The target was a bacterial DUF2867 domain-containing protein, possibly a single domain of it, and the binder was a 75-residue minibinder.

Target sequence: MMNTQSFPELSDLLKDCDHVDVKTVESTNDMRAFIAGMLNYAPRWMVFLFRVRGVLARLLGLRHEDSPGPRRWEPDEIPFKKGASLSFFTIYDAKPDRHYIAYARDTHLVGYLAIIAERLPDAVKPWRYHVVTIVKYQHWTGPVYFNVIRPFHHIVVHYMAAAGAKS

Starting binder: SDEEEEKKRKIIREIIRELEEFVKTEPNPPAVAVAKELIIALKELLDKGFNPEGIERVEEVLDQIYILGILSLAQ

Predicted structure:
Amino acid sequence: MMNTQSFPELSDLLKDCDHVDVKTVESTNDMRAFIAGMLNYAPRWMVFLFRVRGVLARLLGLRHEDSPGPRRWEPDEIPFKKGASLSFFTIYDAKPDRHYIAYARDTHLVGYLAIIAERLPDAVKPWRYHVVTIVKYQHWTGPVYFNVIRPFHHIVVHYMAAAGAKS
Amino acid sequence: SDEEEEKKRKIIREIIRELEEFVKTEPNPPAVAVAKELIIALKELLDKGFNPEGIERVEEVLDQIYILGILSLAQ
Repeated sequence: MMNTQSFPELSDLLKDCDHVDVKTVESTNDMRAFIAGMLNYAPRWMVFLFRVRGVLARLLGLRHEDSPGPRRWEPDEIPFKKGASLSFFTIYDAKPDRHYIAYARDTHLVGYLAIIAERLPDAVKPWRYHVVTIVKYQHWTGPVYFNVIRPFHHIVVHYMAAAGAKS
Repeated sequence: SDEEEEKKRKIIREIIRELEEFVKTEPNPPAVAVAKELIIALKELLDKGFNPEGIERVEEVLDQIYILGILSLAQ
């Protein structure tokens, strides 16, 4: 599906992945502003259901997930340290204005969100971002879950990339 | 205590009402499906009381919400 030579930073992740998608946008925003804009775009259903999940988990004494409730991210709050939390993602590897790779995992699958930056000298929009989503199934039910939501995923990632690109 | 349990029941009934309205207005089919499962689980919990099996069922649906978020953002 994806040629690993196109994104050498992701070669190990792409080699054995089950699904990959790439969305490419250009922007005036540097990586911190781009990532903050992406994270601040949250569909209403997601905000609502995660709020309900949080309330019920506290009410019933259930364990907290790594995913905090909705928040607004400022560019200077974006962590670049491996292992740090970014919403419900964990940072896999990050280098400012080069690449940013985060993942989220459960028993069914692991999903990676990777942002690969290119500088376009002398362009009106000097940054090109490849928003790469990578899925690896952890369980046989993973493909079932993934195929049910795949069309909605593409819609969400499209709007997230556009929000990140906007000034 | 009985007061604490009644407070929990009131919160759960309000959540059910909010979920029912969400189901009527939300266009995303997987989100609606998970919300419907949650409504069923919560109604059973209220009917049968806060028993371990009912709580485990709610936890399973809450995990489905988390998975849906992962798949929606990581796909």

The site was largely hydrophobic. Binder helices 1 and 2 lay against a helical stretch of the target that included Trp45, Phe48, Leu56 and Leu60. Helix 3 reached farther, to target Phe88, Asp106, His108 and Ile149. All structures and binding effects described here came from computation, and none was measured in a laboratory.

## Step 1: Positions 29 and 67

The binder received Pro29→Glu and Ile67→Leu. Pro29 had touched target Phe152, and Ile67 target Asp106, His108 and Tyr145. With these replacements, the predicted hold on the target was essentially unchanged, and the starting design remained the parent sequence. Glu29 found no steady partner, while Leu67 kept the old contacts and added target Leu109, as might suit a swap between isomers.

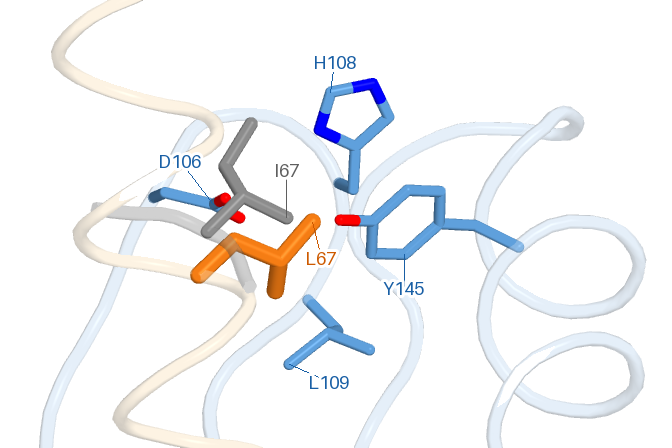
Binder Ile67→Leu, with the old side chain gray, the new one orange, and target Asp106, His108, Leu109 and Tyr145 blue. Here and below, any dashes link polar atoms that lie close in one sampled model; the text counts only contacts that most of the models share.

## Step 2: Positions 18, 26, 45 and 71

This step combined Glu18→Lys, Glu26→Asp, Leu45→Phe and Leu71→Glu. On the target, Glu18 had met Phe48 and formed a salt bridge with Arg51, Glu26 had touched Trp45, and Leu45 Leu60. Leu71 had lain among target Leu109, Tyr145, Phe146 and Ile149. Recognition was predicted to continue much as before, and nothing was kept. Lys18 lost the salt bridge, Asp26 only grazed its partner, and Phe45 preserved its contact. Glu71 brought a like charge near target Asp106, so the contacts did not readily explain the tolerance.

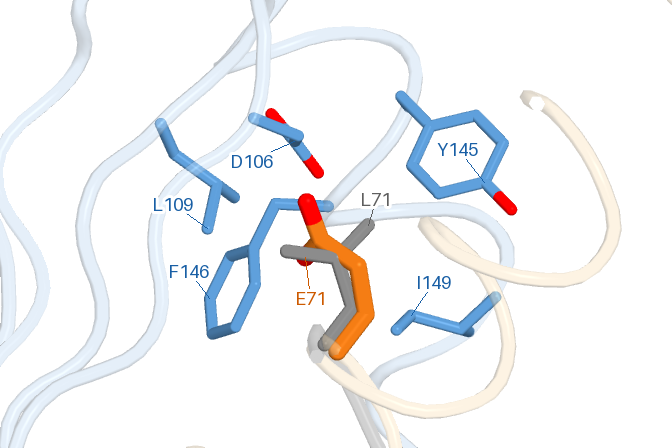
Binder Leu71→Glu beside target Asp106, Leu109, Tyr145, Phe146 and Ile149.

## Step 3: Position 56

Glu56→Asp shortened a binder helix 3 residue that had no steady target contact. The variant was computed to be about equivalent to the parent sequence, which stayed. Asp56 also made no lasting contact and carried the same charge, which probably explained the result.

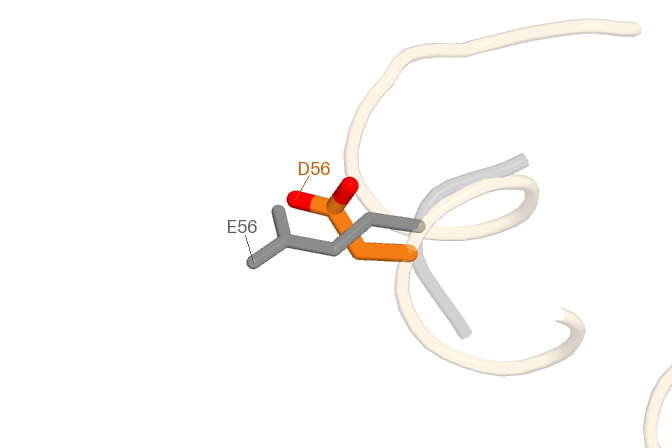
Binder Glu56→Asp, with no target residue near enough to draw.

## Step 4: Positions 34, 59, 66 and 75

The replacements were Val34→Ile, Glu59→Asp, Tyr66→Leu and Gln75→Asn. Val34 had lacked a steady partner. On the target, Glu59 had touched Leu62 and paired with Arg63, Tyr66 had met Arg53, Ser67 and Phe88, and Gln75 had reached Val135, Phe146 and His153. With this set, the modelled hold tightened, and the variant became the parent sequence.

Asp59 traded its salt bridge for a hydrogen bond to target His64, and Leu66 exchanged target Arg53 for Phe50. Ile34 still had no partner, and Asn75 kept the old contacts. Leucine may have suited its aromatic neighbors, but no single replacement could be credited.

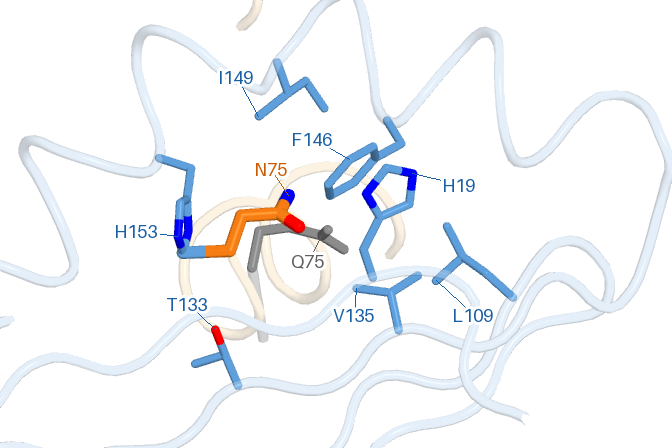
Binder Gln75→Asn near target residues including Val135, Phe146 and His153.

## Step 5: Positions 18, 30, 69 and 73

Glu18→Lys returned, alongside Pro30→Ala, Gly69→Met and Leu73→Ala. Glu18 had paired with target Arg51, and Pro30 had touched target Ile149 and Phe152. Gly69 had only skimmed the surface, while Leu73 had nestled among target Met46, Phe88, Phe89 and Met160. Predicted recognition deteriorated, so the set was dropped.

The salt bridge disappeared, Ala30 kept only target Phe152, and Ala73 merely brushed target Met38. Met69 reached target Met46, Phe50 and Phe88. Emptying the hydrophobic pocket around binder position 73 was a plausible, though untested, cause.

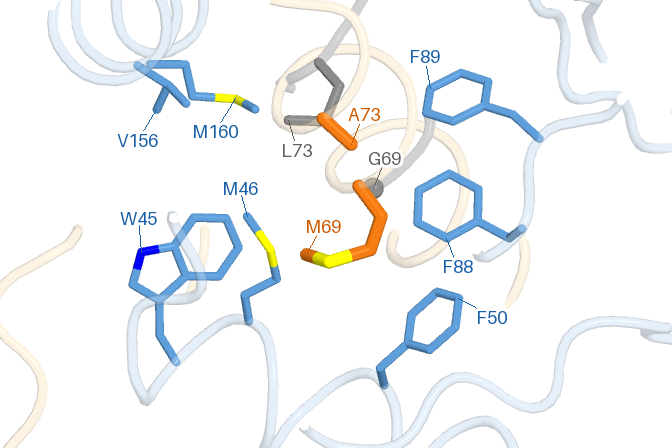
Binder Leu73→Ala and Gly69→Met among target residues including Met46, Phe50, Phe88 and Phe89.

## Step 6: Position 63

Asp63→Ser replaced a binder carboxylate that had sat close to target Asp106. The variant was predicted to bind better than the parent sequence and took its place. Ser63 hydrogen-bonded to target Asp106 and touched His108. The pose also shifted, bringing binder Leu66 against target Ala104 and Asp106. A small hydroxyl donor had probably turned charge repulsion into a favorable pairing.

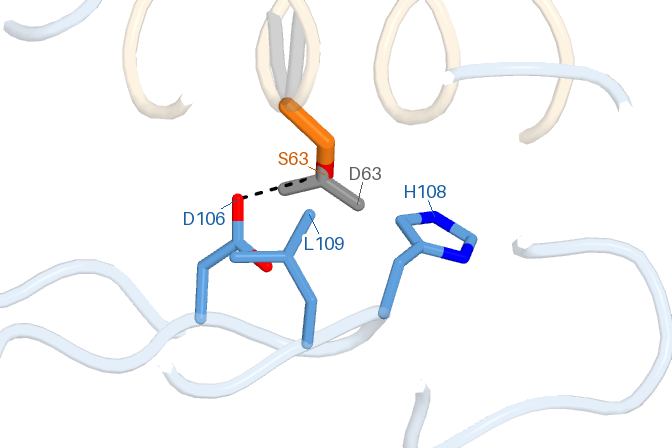
Binder Asp63→Ser by target Asp106, His108 and Leu109, with the old binder laid onto the new pose.

## Step 7: Positions 15 and 64

Ile15→Val was paired with Gln64→Leu. Ile15 had rested on target Val55 and Leu56, and Gln64 on target Val148 and Ile149. With both replacements, the computed hold tightened, and both were carried forward. Val15 kept only target Leu56, while Leu64 settled against target Ile149 and Phe152. Binder Glu60 and Ser63 also gained target Trp140. Leucine likely matched this nonpolar patch better than an amide, although its effect was not isolated.

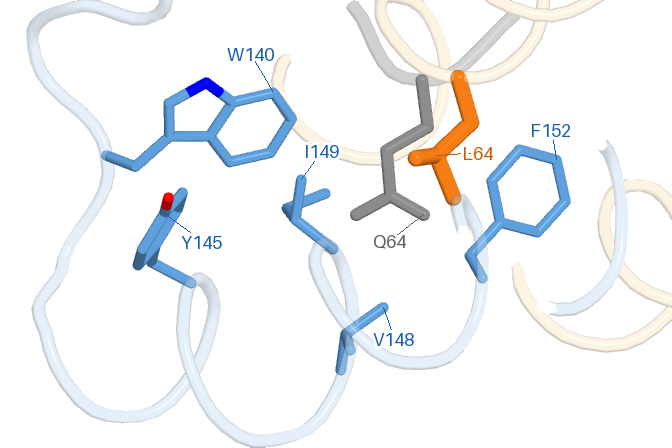
Binder Gln64→Leu near target Trp140, Tyr145, Val148, Ile149 and Phe152.

## Step 8: Positions 60, 62, 66 and 72

Helix 3 received Glu60→Asp, Leu62→Gln, Leu66→Ala and Ser72→Asp. On the target, Glu60 had touched His108, Trp140 and Val144 and bonded to the Thr141 backbone. Binder Leu62 had met target Arg53 and Leu56, and Ser72 target Trp45. Leu66 had been surrounded by target residues including Phe50, Phe88, Ala104 and Leu109. Recognition was predicted to deteriorate sharply, and the parent sequence stood.

The pose moved. Asp60 bonded to target His108 and Tyr145, Gln62 lost a backbone hydrogen bond to target Arg53, and Ala66 made only glancing contact. Asp72 lay against target Met46, Val156 and Met160. Lost packing and a charge among nonpolar groups could each have contributed.

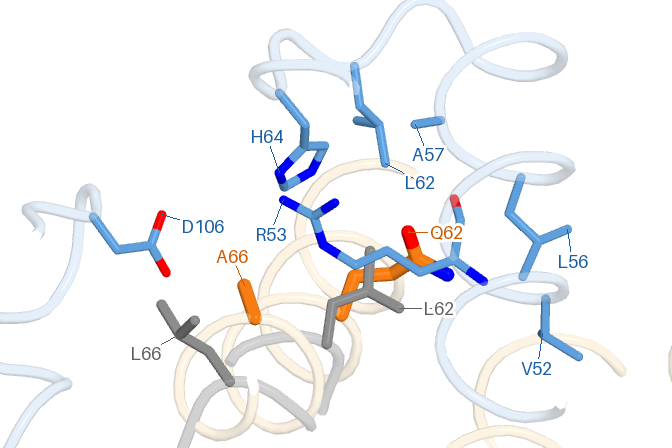
Binder Leu66→Ala and Leu62→Gln near target residues including Arg53, Leu56 and Asp106.

## Step 9: Position 68

Leu68→Ile altered a binder residue that had touched target Trp45, Phe152 and Val156. Predicted binding was about equivalent, and leucine stayed. Ile68 retained only target Trp45, while binder Ile70 gained target Phe88. Remaining hydrophobic may have been enough here.

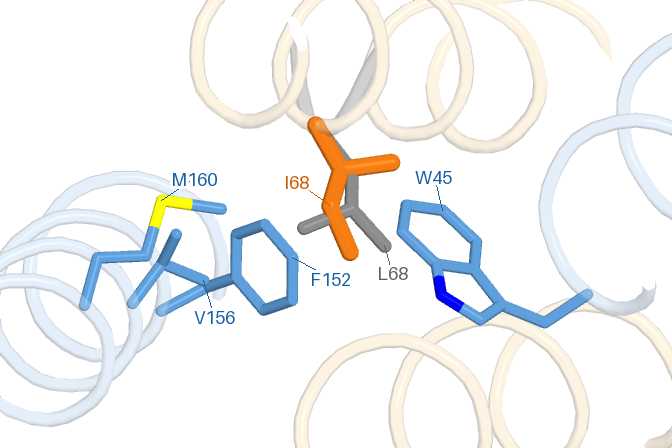
Binder Leu68→Ile beside target Trp45, Phe152, Val156 and Met160.

## Step 10: Position 22

Phe22→Gln removed a binder ring that had leaned on target Trp45, Phe48 and Leu49. With glutamine, the predicted hold hardly changed, and the replacement was not adopted. Gln22 touched only target Phe48, suggesting that the ring's other contacts contributed little.

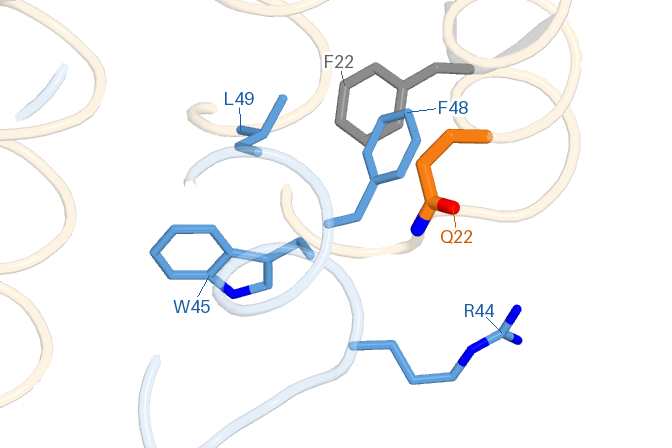
Binder Phe22→Gln beside target Arg44, Trp45, Phe48 and Leu49.

## Step 11: Positions 59 and 71

Asp59→Asn came with Leu71→Lys. Asp59 had touched target Leu62 and His108 and bonded to Thr107. Leu71 by now lay against target Thr133, Val156 and Met160. Modelled recognition deteriorated greatly, and the pair was discarded.

Asn59 kept the same partners, but Lys71 scarcely reached target Thr133, and binder Glu60 and Ser63 lost target Trp140. Lysine in nonpolar surroundings was the likelier culprit, though not isolated. Glutamate had been tolerated here in step 2, but before the pose shifted and among different neighbors.

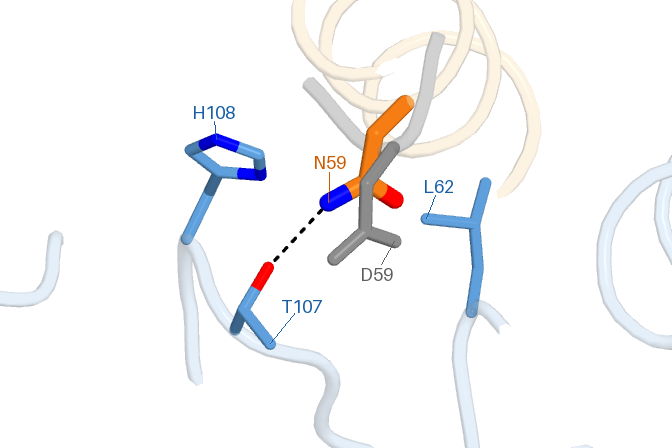
Binder Asp59→Asn beside target Leu62, Thr107 and His108.

## Step 12: Position 60

Glu60→Gln neutralized the binder residue that had touched target His108, Trp140 and Val144 and bonded to the Thr141 backbone. The variant was computed to be roughly equivalent, so the parent sequence remained. Gln60 kept the packing without the hydrogen bond, suggesting that neither that bond nor the charge was essential.

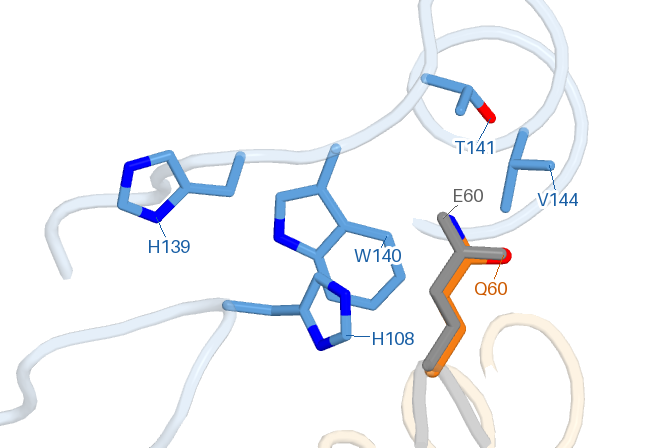
Binder Glu60→Gln near target His108, His139, Trp140, Thr141 and Val144.

## Step 13: Positions 31 and 64

The binder received Ala31→Leu and Leu64→Glu. Ala31 had touched target Trp45, and Leu64 target Ile149 and Phe152. With this pair, the predicted hold loosened severely, and neither was kept. Leu31 still met target Trp45, but binder Glu26 and Asn28 lost it. Glu64 turned toward target Pro143, Val144 and Val148 and bonded to Asn147. The charge may have suited the nonpolar patch poorly, though crowding by Leu31 was also possible.

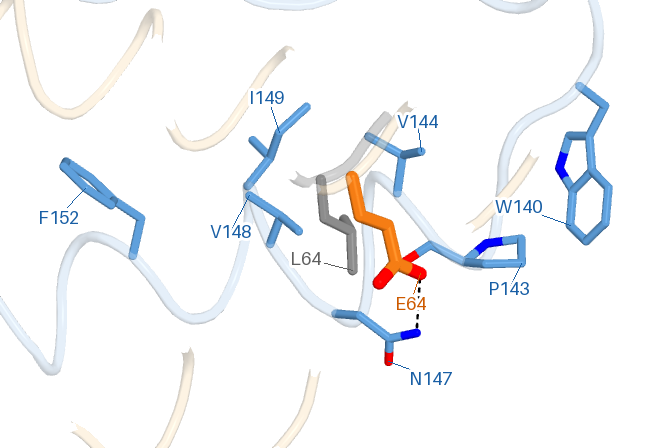
Binder Leu64→Glu near target residues including Val144, Asn147, Ile149 and Phe152.

## Step 14: Positions 22, 63, 64 and 73

This step combined Phe22→Tyr, Ser63→Thr, Leu64→Val and Leu73→Arg. On the target, Phe22 had touched Trp45, Phe48 and Leu49, and Ser63 had bonded to Asp106 and His108. Leu64 had met target Ile149 and Phe152, and Leu73 target Met38, Met46, Phe88 and Phe89. Recognition was predicted to deteriorate steeply, leaving the parent sequence in place.

Tyr22 lost target Leu49, Thr63 lost the bond to target His108, and Val64 lost target Ile149. Arg73 bonded to the backbone of target Met38 and Leu39 but left Phe89. A charge in that hydrophobic pocket was probably costly, although the blame could not be apportioned.

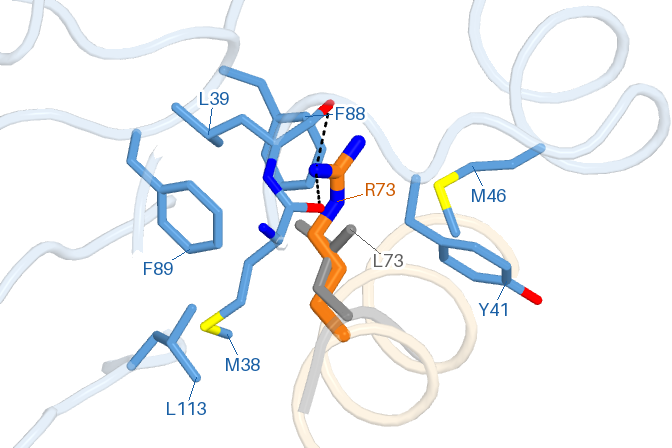
Binder Leu73→Arg among target residues including Met38, Leu39, Met46, Phe88 and Phe89.

## Step 15: Position 64

Leu64→Tyr was made alone, where leucine had rested on target Ile149 and Phe152. Predicted binding was worse than for the parent sequence, and leucine stayed. Tyr64 touched target Tyr145 instead, and binder Pro29 and Pro30 lost target Tyr159. The ring was probably too bulky for leucine's place.

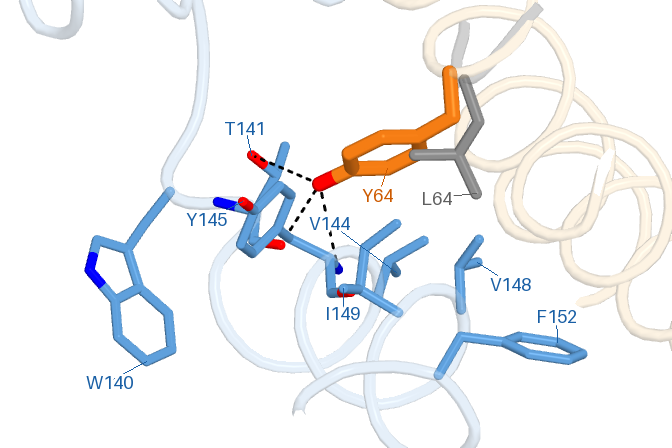
Binder Leu64→Tyr near target residues including Tyr145, Ile149 and Phe152.

## The resulting design

The best design overall came from step 7 and carried Ile15→Val, Val34→Ile, Glu59→Asp, Asp63→Ser, Gln64→Leu, Tyr66→Leu and Gln75→Asn. It was predicted to bind far better than the starting design, with a confidently modelled interface.

Final binder: SDEEEEKKRKIIREVIRELEEFVKTEPNPPAVAIAKELIIALKELLDKGFNPEGIERVDEVLSLILILGILSLAN

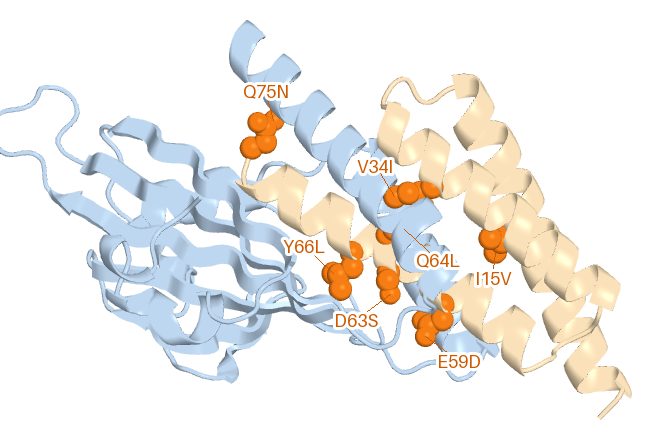
The final complex, with the target pale blue, the binder pale orange, and side chains that differ from the start as orange spheres.

## What the predictions favored

Binder helix 3 carried much of the interface. The clearest single-replacement lessons favored serine over aspartate at position 63, facing target Asp106, and leucine over tyrosine at 64, against target Ile149 and Phe152. Combined replacements suggested, less firmly, leucine at 66 by target Phe50 and Phe88, at 71 by target Val156 and Met160, and at 73 by target Met46 and Phe89. Binder positions 22, 60 and 68 tolerated the single replacements tried.

The predictions thus favored a small hydrogen-bond donor at 63 amid medium-sized aliphatic side chains. They argued against an acid at 63, a bulky ring at 64 and, more tentatively, alanine at 66 or 73 and charges at 64, 72, 73 or, in the final pose, 71.